Side-chain changes in a minibinder against a bacterial metal-binding protein

The target is a metal-binding protein from Pseudomonadota, and the sequence shown may be one domain of it. The site is mostly loops, along with a few helical residues, including a cysteine-rich spot where a helix begins.

Target sequence: MKPTSVFLLAFLLPALPASAQEIKVHLSPTCGCCKAWVRHLEQAGFTPRVVESSDMAAIKRATGVPDKVQSCHTAVIEGYFVEGHVPASDIRKLLKDRPAALGLAVPDMPVGSPGMEVPGVTPDKFETLLVSAGGQTVVYGKH

Starting binder, 69 residues: GSPEAQAAIEREFKRFMKKMKRRLRKLRRKEARAKGENPPEDVELTEADLAVMAQWGQNKMEFLQSKRQ

Here is the predicted structure of the unmutated complex.
Amino acid sequence: MKPTSVFLLAFLLPALPASAQEIKVHLSPTCGCCKAWVRHLEQAGFTPRVVESSDMAAIKRATGVPDKVQSCHTAVIEGYFVEGHVPASDIRKLLKDRPAALGLAVPDMPVGSPGMEVPGVTPDKFETLLVSAGGQTVVYGKH
Amino acid sequence: GSPEAQAAIEREFKRFMKKMKRRLRKLRRKEARAKGENPPEDVELTEADLAVMAQWGQNKMEFLQSKRQ
């Protein structure tokens, strides 16, 4: 008689589906570089949900994007804002690291950033900033 | 906004457009040299270059103006 069964308690993590992350993108309907950034997100496996706005300033105020880091479009994903032409790789890093922050920003419209590419032109160097609750920023990604 | 705010917007817009033009001219000079040519510093931009400048100029101005609201 074998009186003992060892119950191995293995927490099997479910295989997460290879699904695209949904990201809400607020943009002006006339902003071509904003739409090009949306395509960059799609190519990187995100599922953008575009919300057109005629008052982007109101969107940025409601979202809490500090003036000094603002760009042409504003996105929100999982409680973080993503302001401007942020590379999808930095967004993926954000969602992996989950830092205590408001979001990411690439201020203004740097030439060569995602959605601002010119074929054959060397991109400008730019930085993705991590934005904290007090409006402080640190470099999150160099490009 | 104020006349000072509008002047600041116009300065930033001109700076952006000048930077864009400089980048496109650099590209066109590089291409011309690759063909064995000796292009001037103010090489002529293509129709596609001018379209990019017009589109991104419009987007940039719209962005700058939205910050006044």

All structures and outcomes here come from computational prediction, with no experimental confirmation.

The binder's first helix lies along the target loop running from Asp108 to Asp124. Its second helix meets the same loop and also reaches target residues Ser28 to Cys33 and Gln70 to Cys72. Every change is in the binder, and each variant is built on the running best and compared with it. Changes carry forward only where I say so.

1. Q69Y replaces the binder's last residue, a glutamine that only grazes target Asp55, Ala57 and Arg61. The calculations indicate that it strongly disfavors complex formation. No reliable binding arrangement emerges. The ring may be too bulky for this spot, but such light original contacts hardly explain so large a loss.

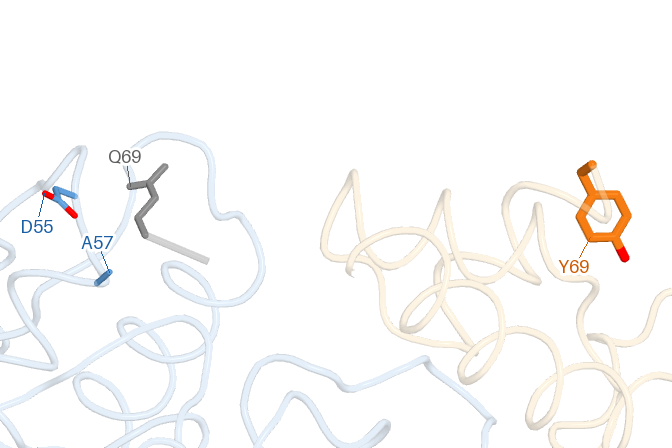
Q69Y laid onto the earlier design's pose near target Asp55 and Ala57, with the old side chain gray, the new one orange and target residues blue. Dashes in these pictures mark polar contacts in a single prediction; a bond that most other predictions lack is treated as absent in the text.

2. K19N+E62F changes a first-helix lysine that forms a salt bridge with target Asp124, and a second-helix glutamate that hydrogen bonds to target Ser28 and Thr30. The predicted effect on binding: probably a wash. Asn19 has no lasting contact, while Phe62 rests against target Ser28 and Met56. The new packing may offset the lost polar contacts, or those exposed contacts may be worth little to begin with.

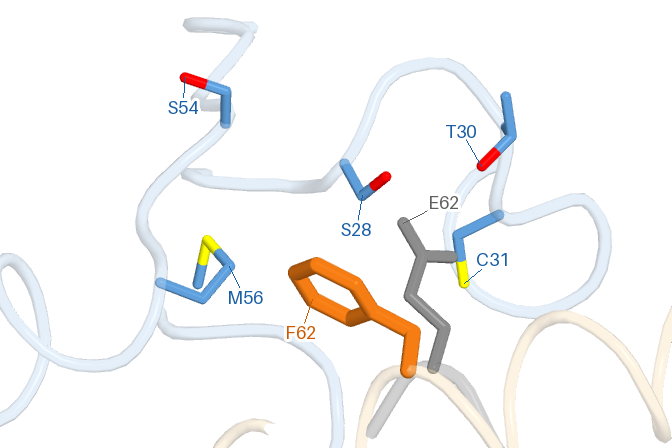
E62F with target Ser28, Thr30, Cys31, Ser54 and Met56.

3. E62Q+F63M alters the same glutamate and its neighbor Phe63, which sits against target Gln70, Ser71, Cys72 and Asp108. The model suggests that affinity stays about where it was. Gln62 keeps the hydrogen bond to Thr30, and Met63 keeps the ring's partners except Gln70. Binder Lys67 now covers Gln70, and binder Phe16 reaches target Met109. A long nonpolar side chain seems able to stand in for the ring, at least in this pairing.

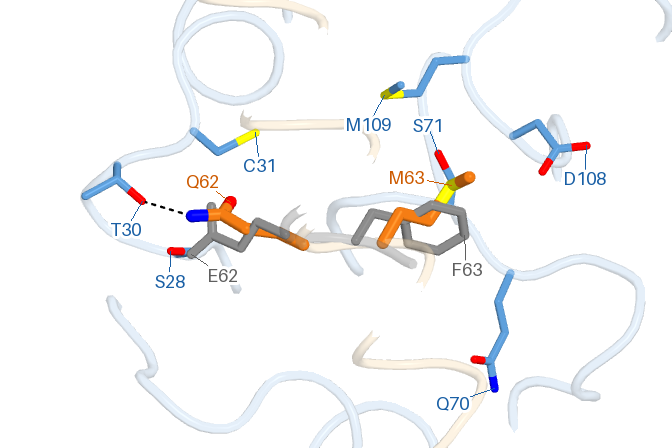
E62Q+F63M with target Ser28, Thr30, Gln70, Ser71 and Asp108.

4. L27I changes a first-helix leucine that lies against target Gly120 and Val121. By the calculations, it disfavors complex formation, and the binder cannot be placed with confidence. Isoleucine is the same size as leucine but branches at the beta carbon, next to the backbone, which may fit poorly where a helix meets this loop.

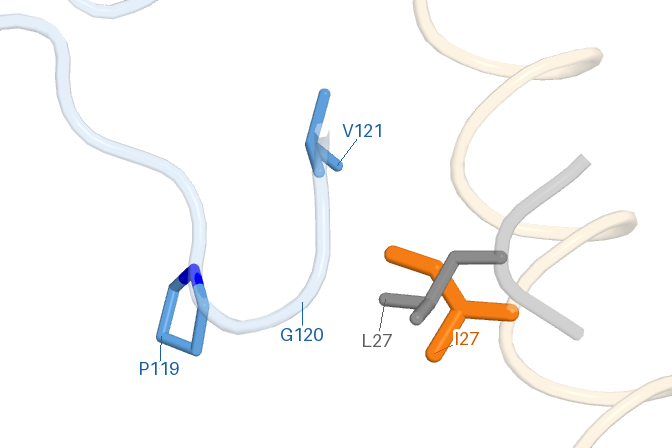
L27I with target Pro119, Gly120 and Val121.

5. L27A+Q55I shortens that leucine and replaces Gln55, a second-helix residue that brushes target Gly32. The prediction for the pair: probably no real difference. Ala27 still meets Gly120 and Val121, and Ile55 remains marginal. Binder Arg23 and Arg28 gain hydrogen bonds to the target backbone at Thr122 and Pro119 respectively, and binder Phe63 picks up target Met109. Position 27 apparently needs little bulk, although these gains could mask a cost.

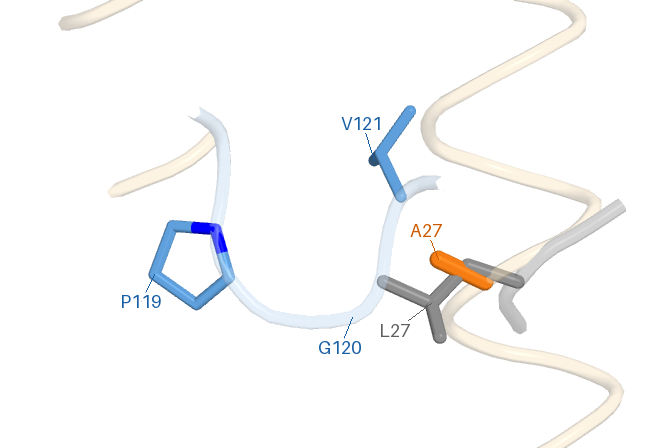
L27A with target Pro119, Gly120 and Val121.

6. M20Q puts an amide in place of the first-helix methionine that rests on target Val111. The model suggests lower affinity than before and offers no dependable complex. Glutamine is similar in length, so polarity is the likely problem: a valine side chain cannot replace the hydrogen bonds an amide makes with water.

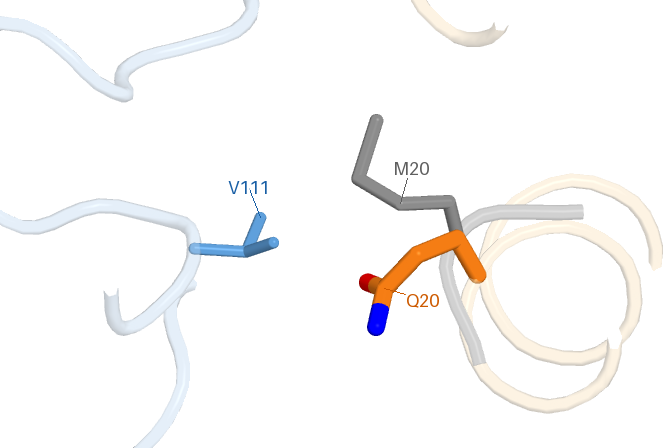
M20Q with target Val111.

7. F63A removes the ring that spans target Gln70, Ser71, Cys72 and Asp108. The calculations point to less favorable complex formation, with the binder's position left uncertain. A methyl group presumably cannot cover the surface that phenylalanine or methionine does.

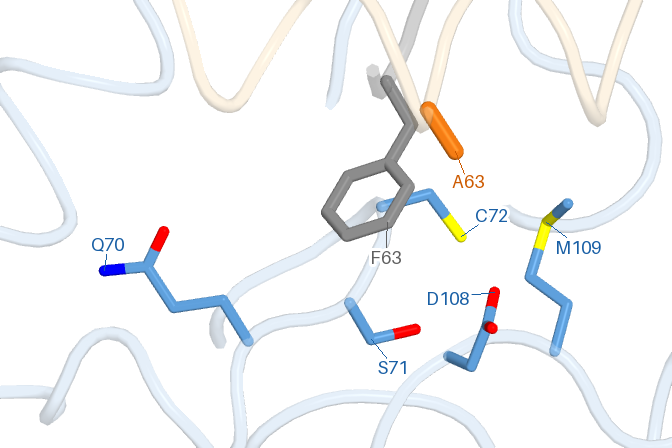
F63A with target Gln70, Ser71, Cys72, Asp108 and Met109.

8. K60Y replaces a second-helix lysine that pairs with target Asp108 and leans on target Met109. Expected effect on binding: probably neutral. Tyr60 keeps the Met109 contact without the salt bridge, and binder Phe63 now touches Met109 too. Binder Arg23 loses its packing with target Val121, while binder Glu12 is no longer close to the like-charged Asp108. These gains and losses may roughly cancel.

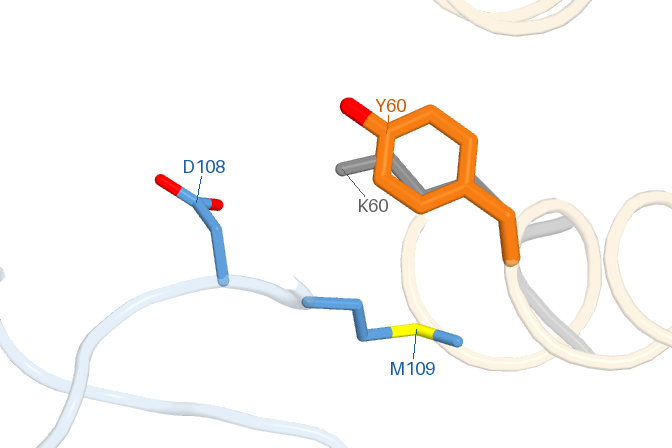
K60Y with target Asp108 and Met109.

9. K67Y changes a lysine late in the second helix that has no consistent contact with the target. Modelled affinity remains about where it was. Tyr67 does settle against target Gln70, but a contact with a polar residue at the rim probably buries too little surface to matter.

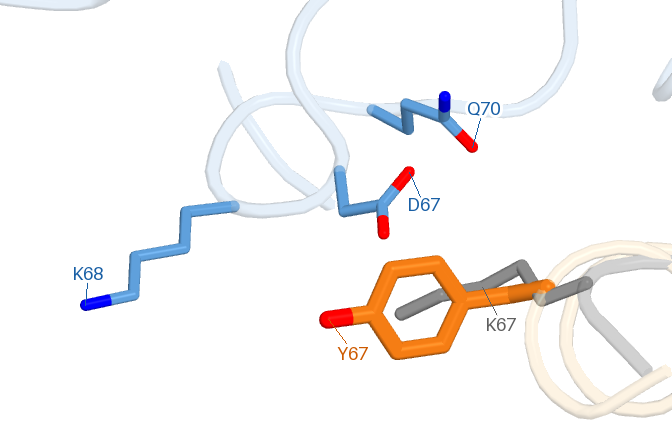
K67Y with target Asp67, Lys68 and Gln70.

10. M20F puts an aromatic ring in place of the methionine on target Val111. The calculations indicate that it is neutral toward complex formation. Phe20 touches both Val111 and target Val118. Taken with M20Q, this suggests that nonpolar character matters more here than extra size.

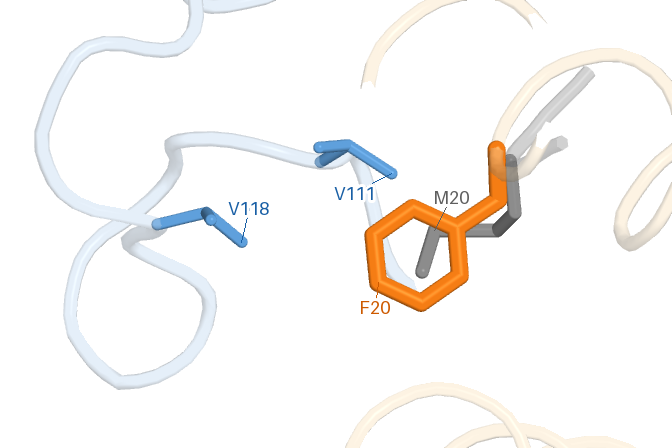
M20F with target Val111 and Val118.

11. L27V+Q69W changes the leucine on target Gly120 and Val121, along with the terminal glutamine near target Asp55, Ala57 and Arg61. The predicted effect: probably a severe impairment. There is no trustworthy complex to inspect. Valine is beta-branched as in L27I, and tryptophan is a large aromatic as in Q69Y, so either or both could be responsible.

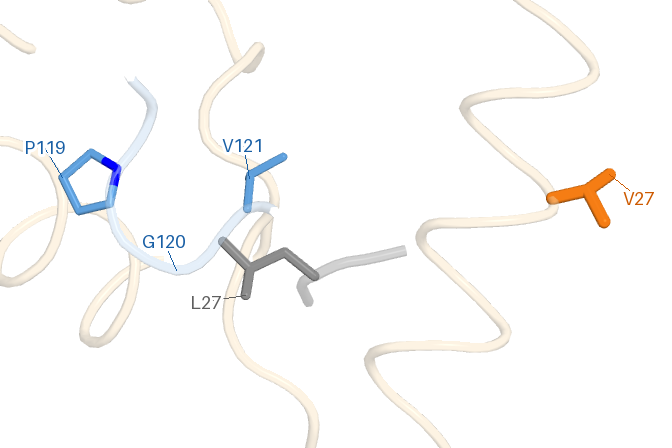
L27V laid onto the earlier design's pose, with target Pro119, Gly120 and Val121.

12. F63T puts a small polar residue where the ring covers target Gln70 to Cys72 and Asp108. The model suggests that affinity falls, and it finds no convincing placement. As with alanine, lost reach is the likely cause, and threonine is also a poorer helix former.

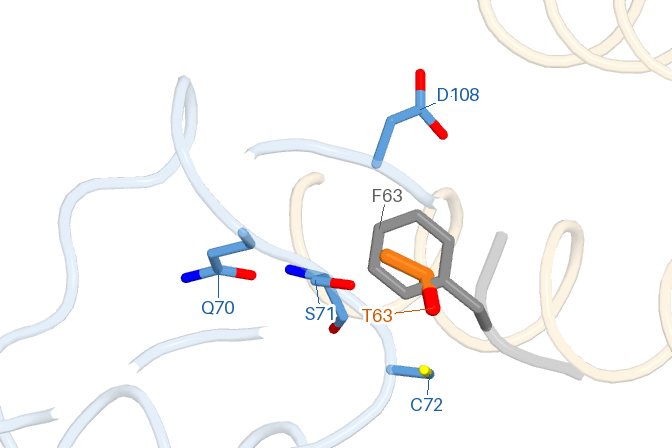
F63T with target Gln70, Ser71, Cys72 and Asp108.

13. E12Y+L27P replaces the first-helix glutamate close to the like charge of target Asp108, and the leucine on target Gly120 and Val121. In the calculations, the pair disfavors complex formation and leaves the binding geometry unresolved. Proline lacks a backbone NH and tends to break helices, making it my main suspect. Any benefit from removing the charge repulsion cannot be separated out.

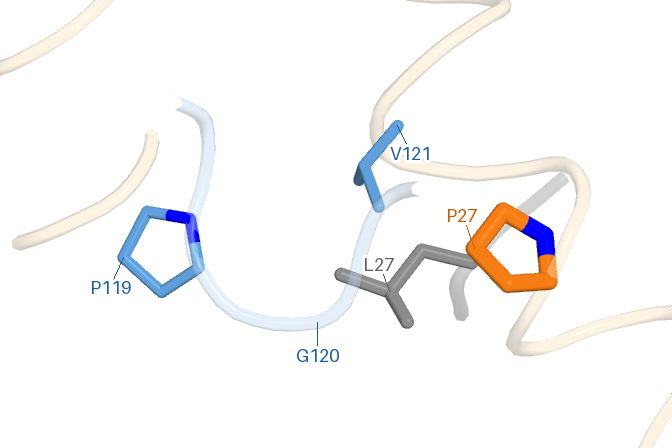
L27P with target Pro119, Gly120 and Val121.

14. W56F shrinks the second-helix aromatic that lies across target Met116, Glu117 and Val118. The forecast for binding: probably a large loss. The binder no longer adopts a well-defined position. In this design, the broad indole may be needed to hold the second helix against the target loop.

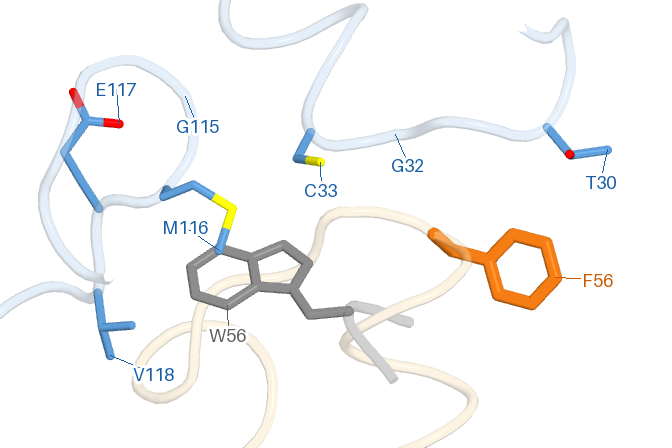
W56F laid onto the earlier design's pose, with target Cys33, Gly115, Met116, Glu117 and Val118.

15. N59D turns the second-helix amide resting on target Cys31 and Cys33 into a carboxylate of nearly the same shape. The model suggests far higher affinity than before, and this variant becomes the running best. Asp59 keeps the cysteine contacts and adds hydrogen bonds to the backbone of target Gly32 and Cys33, while binder Gln58 bonds to the backbone of target Thr30. Gly32 and Cys33 begin a target helix. The first turn of a helix has unpaired NH groups and a partial positive charge, so the aspartate probably acts as a cap supplied from across the interface.

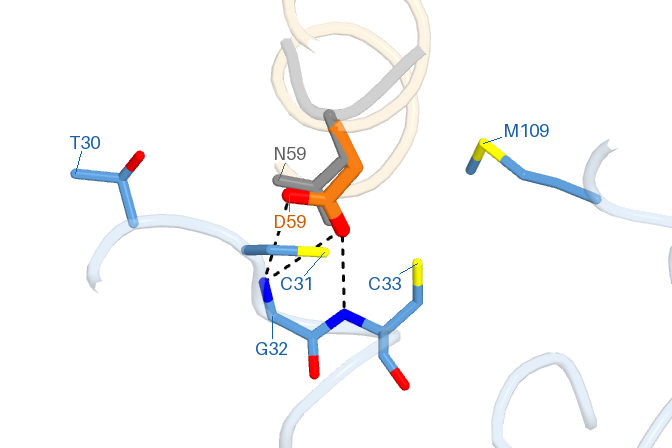
N59D with target Thr30, Cys31, Gly32, Cys33 and Met109.

16. L24K+Q55F, built on the Asp59 design, changes a first-helix leucine that skims target Val118 and Val121, and the glutamine that now sits against target Gly32. The calculations indicate that the pair strongly disfavors complex formation. No credible arrangement is found. Lysine may bring charge too near the valines, or phenylalanine may crowd the start of the target helix, and this variant cannot distinguish the two.

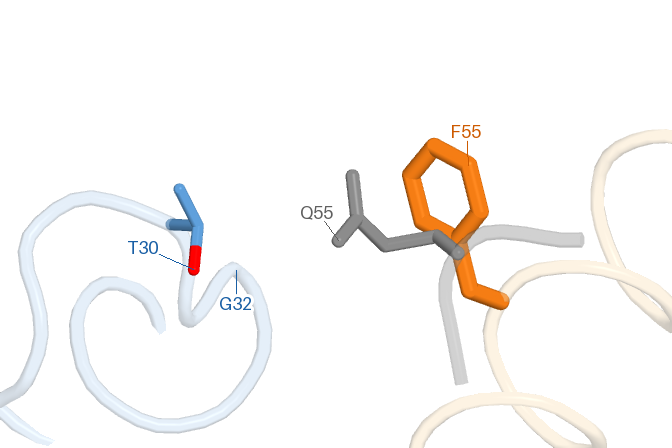
Q55F with target Thr30 and Gly32.

17. M20L+R23K changes two first-helix residues. In the running best, Met20 only grazes target Val111, while Arg23 lies on target Val121, hydrogen bonds to the Thr122 backbone and forms a salt bridge with Asp124. The predicted effect: a probable improvement, so both changes join N59D in the running best. Leu20 remains a light contact, and Lys23 keeps the arginine's interactions while also reaching Val111. Binder Phe16, Leu24 and Phe63 gain packing with target Met116, Val118 and Met109 respectively. The helices seem to seat more closely, though neither change can be credited alone.

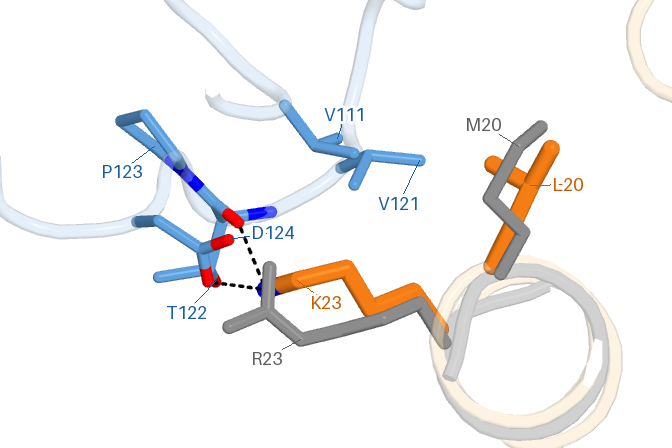
M20L+R23K with target Val111, Val121, Thr122, Pro123 and Asp124.

18. D59L puts a nonpolar side chain in place of the aspartate that touches target Cys31 and Cys33 and bonds to the backbone of Gly32 and Cys33. The model puts affinity far lower than before. Leu59 contacts the cysteines and target Met109, but its side chain cannot hydrogen bond. Binder Phe16, Leu24 and Gln55 also lose their packing. This supports the capping interpretation, since hydrophobic contact does not appear to replace an acceptor here.

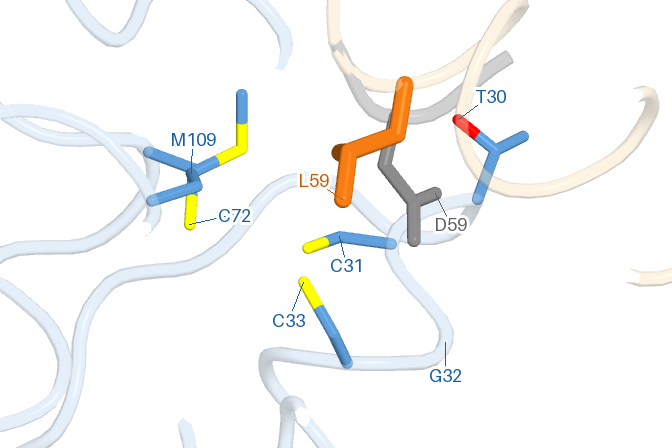
D59L with target Cys31, Gly32, Cys33 and Met109.

19. L27H+W56F changes the leucine on target Gly120 and Val121, and the tryptophan that now covers target Val111 and Met116 to Val118. The calculations indicate that the pair is about neutral toward complex formation, so the running best stands. His27 keeps the leucine's contacts and hydrogen bonds to the Gly120 backbone, while Phe56 retains only Met116 and Val118. Binder Phe16 shifts from Met116 to Val111, and binder Leu24 and Phe63 lose target Val118 and Met109 respectively. W56F alone is very costly in variant 14, so either His27 compensates or the changes carried forward make the interface more forgiving.

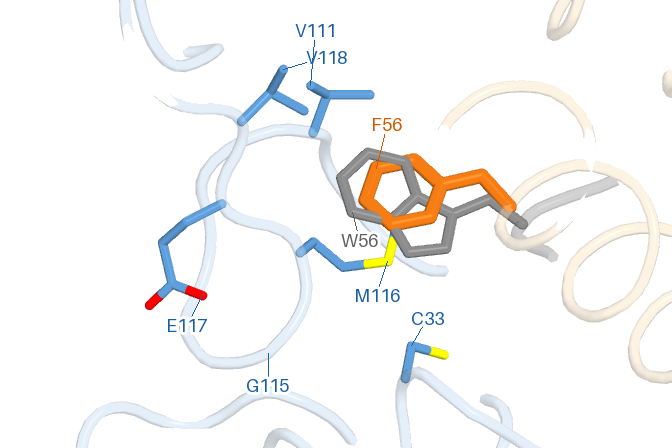
W56F with target Val111, Met116, Glu117 and Val118.

The best design overall is variant 17, which carries M20L+R23K+N59D. It is predicted to bind far better than the start, with a confidently modelled interface.

Final sequence: GSPEAQAAIEREFKRFMKKLKRKLRKLRRKEARAKGENPPEDVELTEADLAVMAQWGQDKMEFLQSKRQ

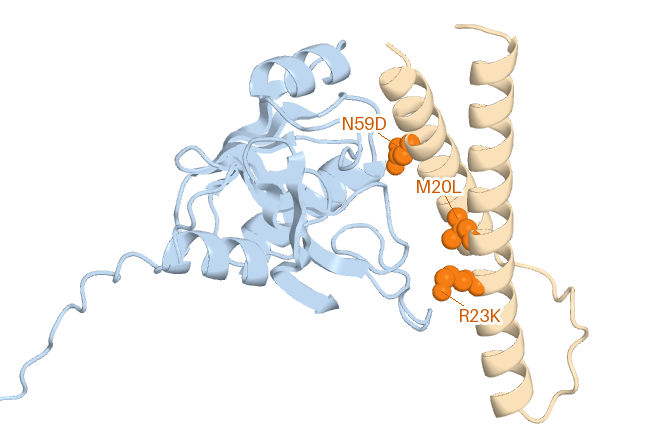
The whole final complex, with the target pale blue, the binder pale orange and the side chains that differ from the start as orange spheres.

For this target, the predictions most clearly favor aspartate at binder position 59, facing the backbone of target Gly32 and Cys33. Nearby on the second helix, they favor a large nonpolar residue at 63, either phenylalanine or methionine (tried only with E62Q). Tryptophan is the safer choice at 56, against target Met116 to Val118.

On the first helix, they favor a nonpolar residue at 20 near target Val111, with the best result from Leu20 together with Lys23, which pairs with target Asp124. Leucine suits position 27, where alanine and histidine are also tolerated in combinations. Binder positions 19, 60, 62 and 67 accept the changes tried with little net effect.

The predictions argue against losing the carboxylate at 59, small residues at 63, glutamine at 20, beta-branching at 27 and a large aromatic at 69. Proline at 27 and the combination of Lys24 with Phe55 also look worth avoiding, though that evidence comes only from paired changes.